# A helical minibinder against a MutT/NUDIX family protein

The site on this Paenibacillus MutT/NUDIX family protein posed a problem of mixed chemistry. A nonpolar patch around a phenylalanine lay beside glutamates, an arginine and polar loops, so a binder had to cover greasy surface while accommodating both signs of charge. Every structure here was predicted, and every effect was computed rather than measured.

Target sequence: MEVSVGVQAVIIENNKILTIKKRDDDSSDATYILPGGKQEFGETLEQAVCREVFEEVGIAVNVDDFLFLREFIGANHENAEANKNLQIVSPIFLCSIKSSNDIPLTPPNPDPDQIGVEWIPLNELVKLRFYPKELIPQLIKVGNGNKPSRCYVGDIN

Starting binder, 94 residues: VEKLRRVIRFYREQVRRRAEGRMDADVLATFAPLLMLRIRFTVREGMTREEEREVERALREIVRESEDDEEAHRNAREILRVFREAVREERRRR

This is the structural model for those sequences.
Amino acid sequence: MEVSVGVQAVIIENNKILTIKKRDDDSSDATYILPGGKQEFGETLEQAVCREVFEEVGIAVNVDDFLFLREFIGANHENAEANKNLQIVSPIFLCSIKSSNDIPLTPPNPDPDQIGVEWIPLNELVKLRFYPKELIPQLIKVGNGNKPSRCYVGDIN
Amino acid sequence: VEKLRRVIRFYREQVRRRAEGRMDADVLATFAPLLMLRIRFTVREGMTREEEREVERALREIVRESEDDEEAHRNAREILRVFREAVREERRRR
Repeated sequence: MEVSVGVQAVIIENNKILTIKKRDDDSSDATYILPGGKQEFGETLEQAVCREVFEEVGIAVNVDDFLFLREFIGANHENAEANKNLQIVSPIFLCSIKSSNDIPLTPPNPDPDQIGVEWIPLNELVKLRFYPKELIPQLIKVGNGNKPSRCYVGDIN
Repeated sequence: VEKLRRVIRFYREQVRRRAEGRMDADVLATFAPLLMLRIRFTVREGMTREEEREVERALREIVRESEDDEEAHRNAREILRVFREAVREERRRR
């Protein structure tokens, strides 16, 4: 078992944040997460986040800034038994869409449980099953043009 | 290999859209480096000789399909070159 690096992207336009909509195991409501995925051997973090956004969303992004260092220790959160061997360090970057890229109907490589890509108003995130929930106040600050209160956010979901 | 097949299919569709005037050259160019990254990781993970031939054939078709657009053609040729180099390097490592 090993600790892996899972990069994530914050992409905000018009007070909406780009999310990956995922199938919920047991309800009519979906879950929403940031685009991202595991760093591959030989990639920089910025290369990894650009590649993952491209594959899950179908767009190319610029990496504009580093925002947060998140951790996810699967044993400490919801679905602990299913995730007990999962431990991820997640650098989170502010990204912007390159040029006039439009989001395609079908991305190159959606995640297994991915059912869509959605722009969600920042003030609506709290009403949804968005993860990590604890990041929402900081994302609202970023959307308003403010810097995060603190970059290291720790083990949150 | 399947993730690489999907990225190649996606890229080929964008080349087609470009040829139809429904895609800016600058937008298409943003995808070429990303396909090259997927190529490198897929080759490193391992491909059968049959899979290598399949991918090379698909990339050559993209080169042919983009020959009327100087920039798209240059990018397609670079993608093919990167694939061939990655395959040769992986054979030496093994």

From the binder's first helix, V7 and F10 met target F54, as did F31 and L34 from the second. Farther along that second helix, binder R38 paired with target E55, and binder F41 lay against target E40, E43 and R51. Each round mutated the reference, meaning the best design up to that point.

## The edges of the site

In round 1, R to Y at position 6 greatly weakened the predicted association relative to the starting reference. Binder R6 had rested against target loop residue N109. The tyrosine variant could not be placed reliably, leaving no contacts to explain the loss.

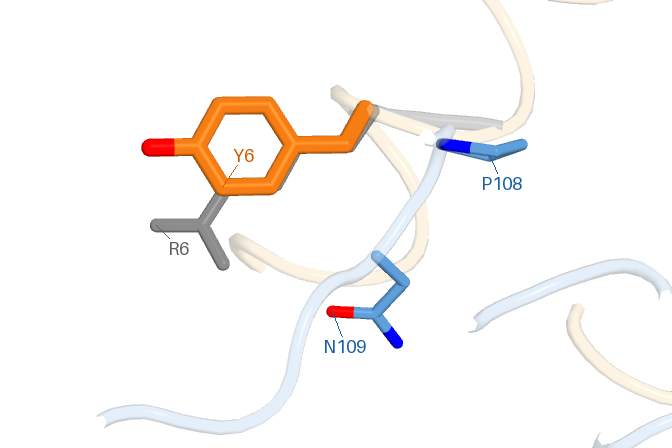
R to Y at position 6 near target P108 and N109, with the old side chain gray, the new one orange and target residues blue. These views use one predicted model apiece and draw its polar contacts as dashes; a bond that most other predictions lack is treated as absent in the text.

Benchmarked against the reference, the round 2 variant, F to K at position 41, ranked lower for predicted binding. The lysine formed a salt bridge with target E40 and a hydrogen bond to the backbone of the target's own F41, but gave up target E43 and R51. The polar bonds apparently did not repay the ring's broader packing.

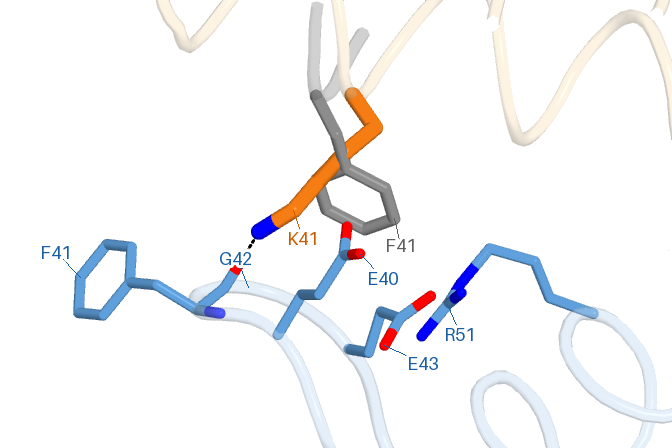
F to K at position 41, with target E40, F41, E43 and R51.

## The central patch and its flanks

Round 3 combined T to R at position 30, L to A at position 34 and L to K at position 37, and was predicted to be highly detrimental. Binder R30 bonded to the backbone of target V61 but brought positive charge near target K98. Binder A34 no longer reached target C50 or A60, and K37 met target E43 instead of Q47. Repulsion and thinner packing were both plausible causes.

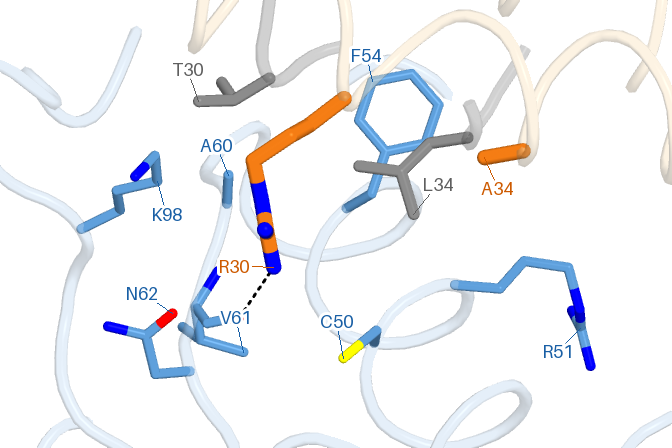
T to R at position 30 and L to A at position 34, with target C50, F54, A60, V61 and K98.

On the round 4 prediction, V to H at position 7, F to A at position 41 and E to H at position 45 would together make binding much weaker. Binder H7 kept target F54 but lost E55, and A41 touched only target E40. Removing binder E45 ended a like-charge approach to target E40, but any benefit seemed outweighed by lost packing.

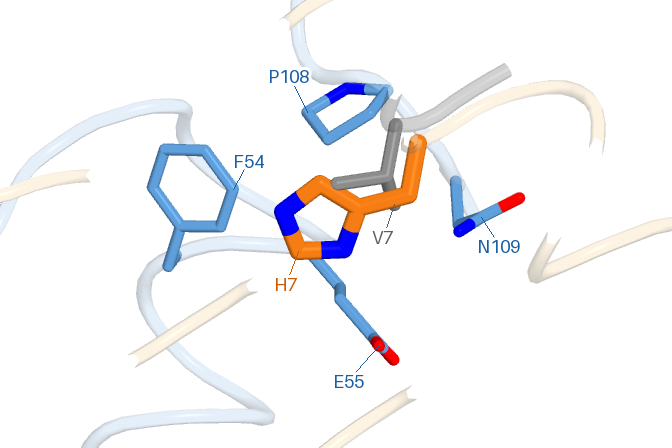
V to H at position 7, with target F54, E55 and P108.

When it came to round 5, with V to R at position 7, T to F at position 30 and F to W at position 31, modelled binding got far worse. The original residues had covered target surface including F54, I59 and K98. Every replacement was larger, so crowding was possible, but no dependable complex emerged to show it.

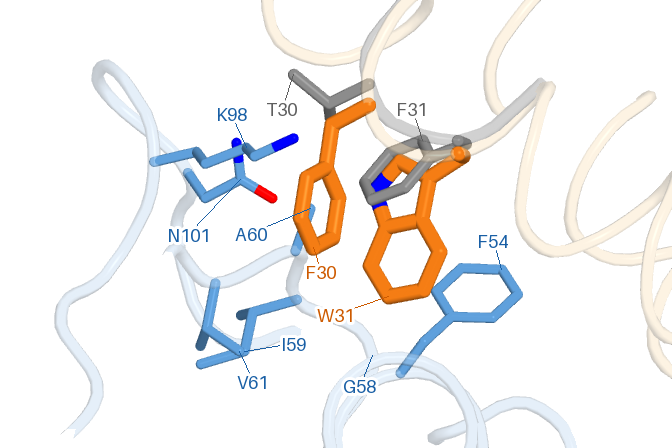
F to W at position 31 and T to F at position 30, laid onto the reference pose beside target F54, I59, A60 and K98.

Relative to the reference, L to V at position 34 sharply weakened the computed association in round 6. Like alanine earlier, valine touched target R51 and F54 but missed C50 and A60. Binder V27 also left target S100 and N101. Nonpolar character alone seemed insufficient at position 34 without leucine's reach.

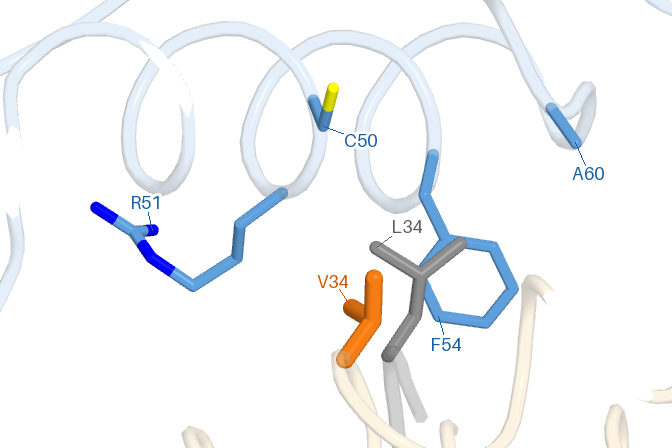
L to V at position 34, with target C50, R51, F54 and A60.

The round 7 variant, carrying K to D at position 3, F to H at position 31 and E to R at position 45, ranked far below the reference for predicted binding. Binder K3 had engaged target N109, F31 had covered the nonpolar patch, and E45 had sat near target E40. The variant's placement was uncertain, and the charge reversals could not be separated from the more polar ring.

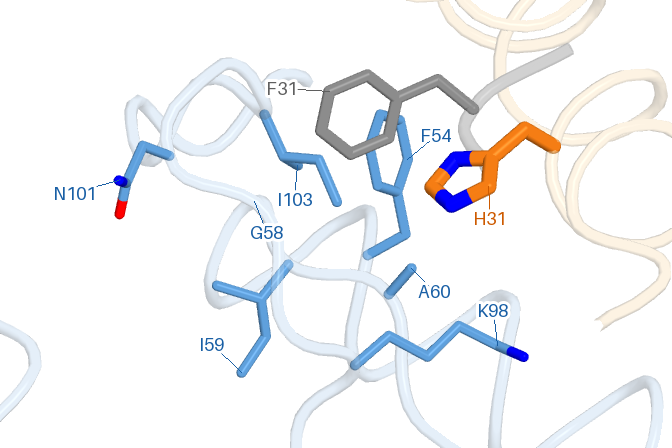
F to H at position 31, with target F54, I59, A60 and N101.

Applied alone in round 8, F to M at position 31 was predicted to be highly beneficial, and this design became the reference. Phenylalanine had touched target F54, I59, A60 and N101. In this model methionine kept only F54, while binder T30 gained target A60. A flexible chain may have let the helix settle better, though the contacts did not account for so large a gain.

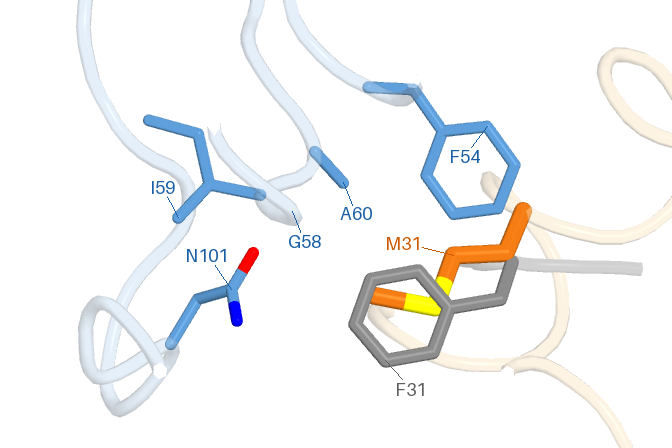
F to M at position 31, with target F54, I59, A60 and N101.

## The first helix and the proline-rich loop

In round 9, the prediction was that R to M at position 6 would make binding much weaker. In the new reference, binder R6 lay against target P108 and N109. Methionine retained only N109, and binder K3 lost its backbone hydrogen bond to that residue. Together with the tyrosine result, this suggested that arginine's length or charged tip suited the loop.

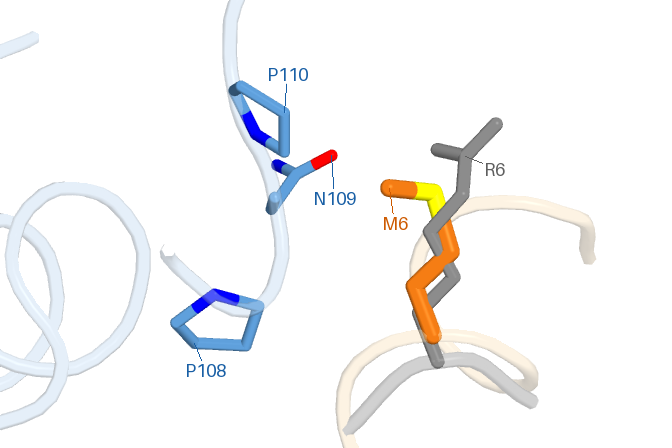
R to M at position 6, with target P108, N109 and P110.

With F to N at position 10 in round 10, predicted binding got worse. Asparagine hydrogen-bonded to the backbone of target F54 and E55 but surrendered the ring's contacts with target G58 and P104. The binder shifted, and its R6 gained a salt bridge to target D111. New polar bonds again appeared a poor exchange for aromatic packing.

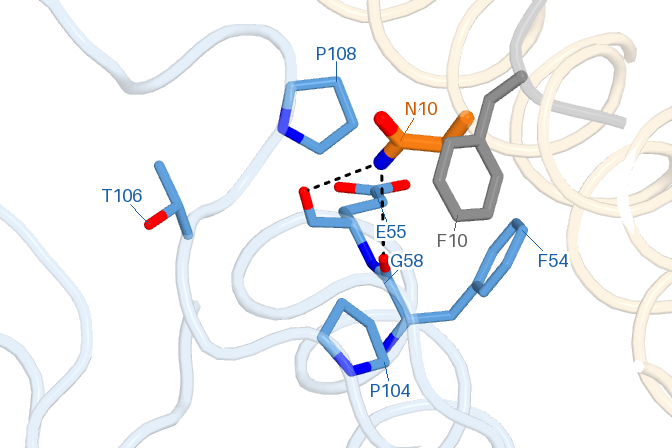
F to N at position 10, with target F54, E55, G58, P104 and P108.

## The charged rim and the nonpolar centre

Compared with the reference, F to Y at position 41 greatly weakened the modelled association in round 11. Tyrosine held target E40 but lost E43 and R51. Since only a hydroxyl had been added, the ring's seat probably tolerated little extra length or polarity.

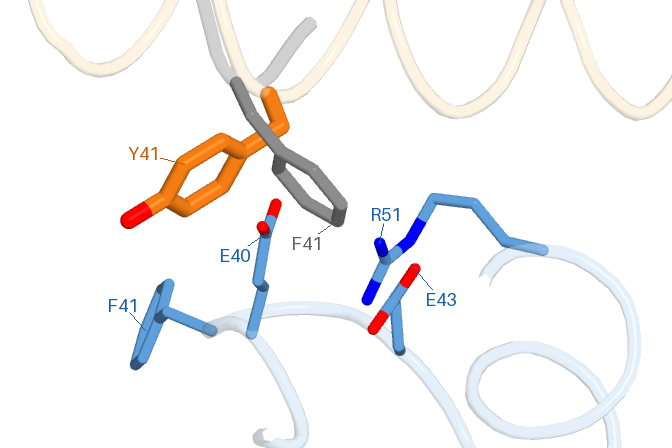
F to Y at position 41, with target E40, E43 and R51.

In round 12, V to I at position 7, M to L at position 23 and D to E at position 24 ranked higher for predicted binding, and all were carried into the reference. Binder I7 added target P108 to valine's contacts with F54 and E55. In the binder's loop, L23 only grazed target N101, while E24 brushed target S99 and S100 without aspartate's hydrogen bond to S100. Isoleucine's extra packing was a plausible contributor, but it was never tested alone.

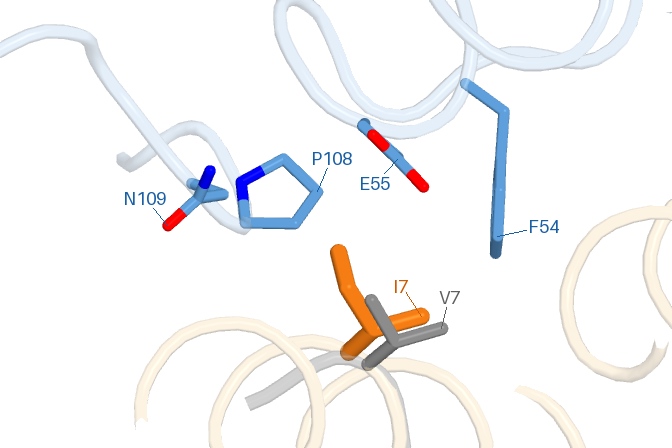
V to I at position 7, with target F54, E55 and P108.

Round 13 brought M to I at position 31, L to F at position 35 and F to W at position 41, a set predicted to be severely detrimental. In the reference, binder M31 covered target F54, I59 and A60, L35 skimmed target F54, and binder F41 spanned the charged rim. Branching or bulk may have spoiled the fit, but no trustworthy arrangement was obtained.

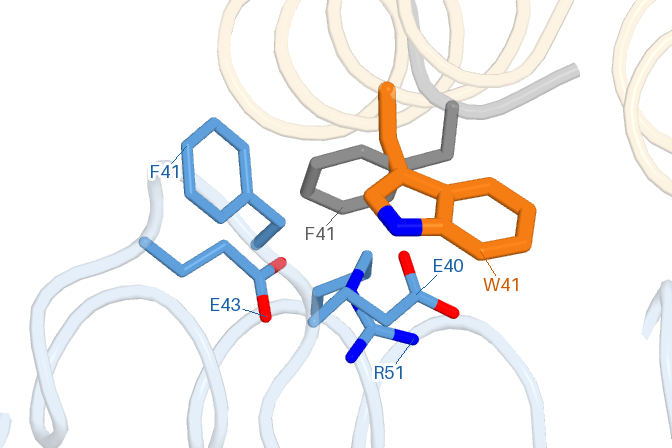
F to W at position 41, with target E40, E43 and R51.

As modelled in round 14, F to R at position 41 would make binding far weaker. Binder R41 and R38 both formed salt bridges with target E40, yet position 41 lost target E43 and R51, and binder M31 left target I59 and A60. As with lysine, charge pairing seemed unable to replace the phenyl ring.

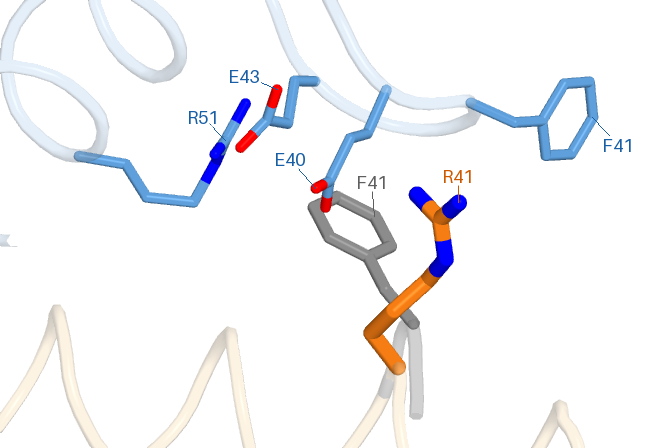
F to R at position 41, with target E40, E43 and R51.

As for M to D at position 31 in round 15, expected binding got much worse. Aspartate reached target F54 but neither I59 nor A60, and binder T30, L34 and L37 each lost packing. A short carboxylate was probably costly to bury against this nonpolar surface.

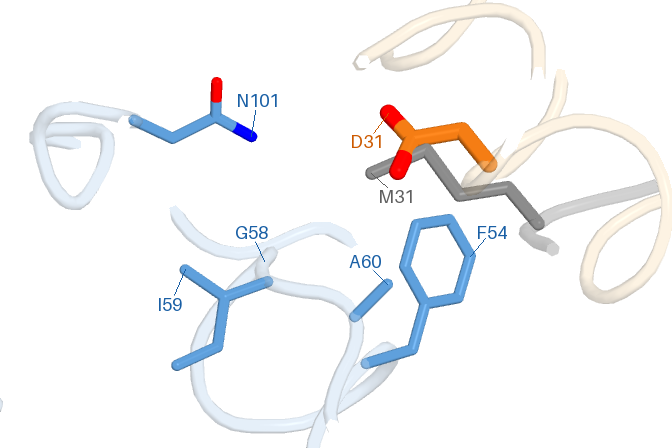
M to D at position 31, with target F54, I59 and A60.

In round 16, T to E at position 30, L to V at position 34 and R to F at position 44 greatly weakened the predicted association relative to the reference. Binder E30 formed a salt bridge with target K98 but left A60, and V34 again missed target C50. Binder F44 lacked arginine's hydrogen bond to the backbone of target F41. Valine had been costly alone and likely contributed here.

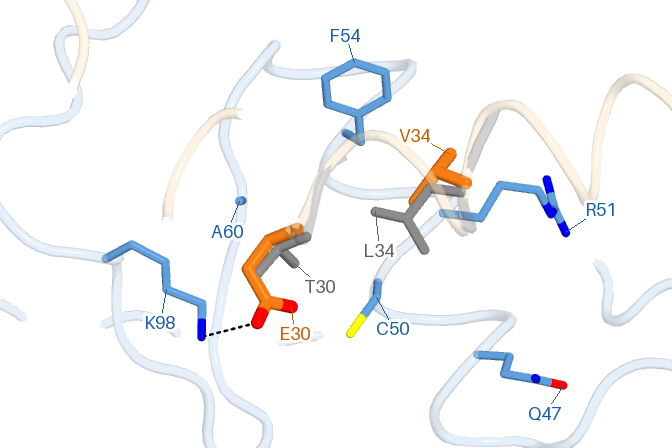
L to V at position 34 and T to E at position 30, with target C50, F54, A60 and K98.

## The whole interface

The best design came from round 12 and ranked far above the start for predicted binding. Its new residues were I7, L23, E24 and M31.

Final binder: VEKLRRIIRFYREQVRRRAEGRLEADVLATMAPLLMLRIRFTVREGMTREEEREVERALREIVRESEDDEEAHRNAREILRVFREAVREERRRR

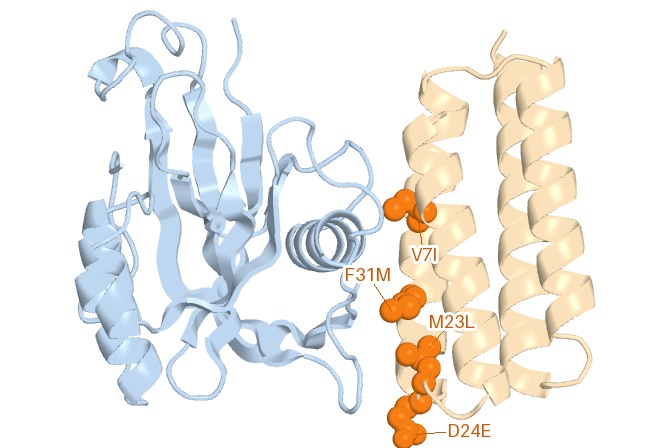
The final complex, with the target pale blue, the binder pale orange and side chains that differ from the start as orange spheres.

The predictions favored surrounding target F54 with well-fitted nonpolar binder residues: isoleucine or valine at position 7, phenylalanine at 10, flexible methionine at 31 and leucine at 34, long enough to reach target C50. At the edges they favored binder R6 beside target N109, and binder F41 across target E40, E43 and R51. The salt bridge from binder R38 to target E55 remained in the final design, though its value was untested.

The predictions disfavored shortening position 34, placing an acid at 31, and replacing phenylalanine at 41, even with tyrosine. Despite the site's many charges, variants that traded away packing at positions 10 or 41 for hydrogen bonds or salt bridges were consistently predicted to bind less well.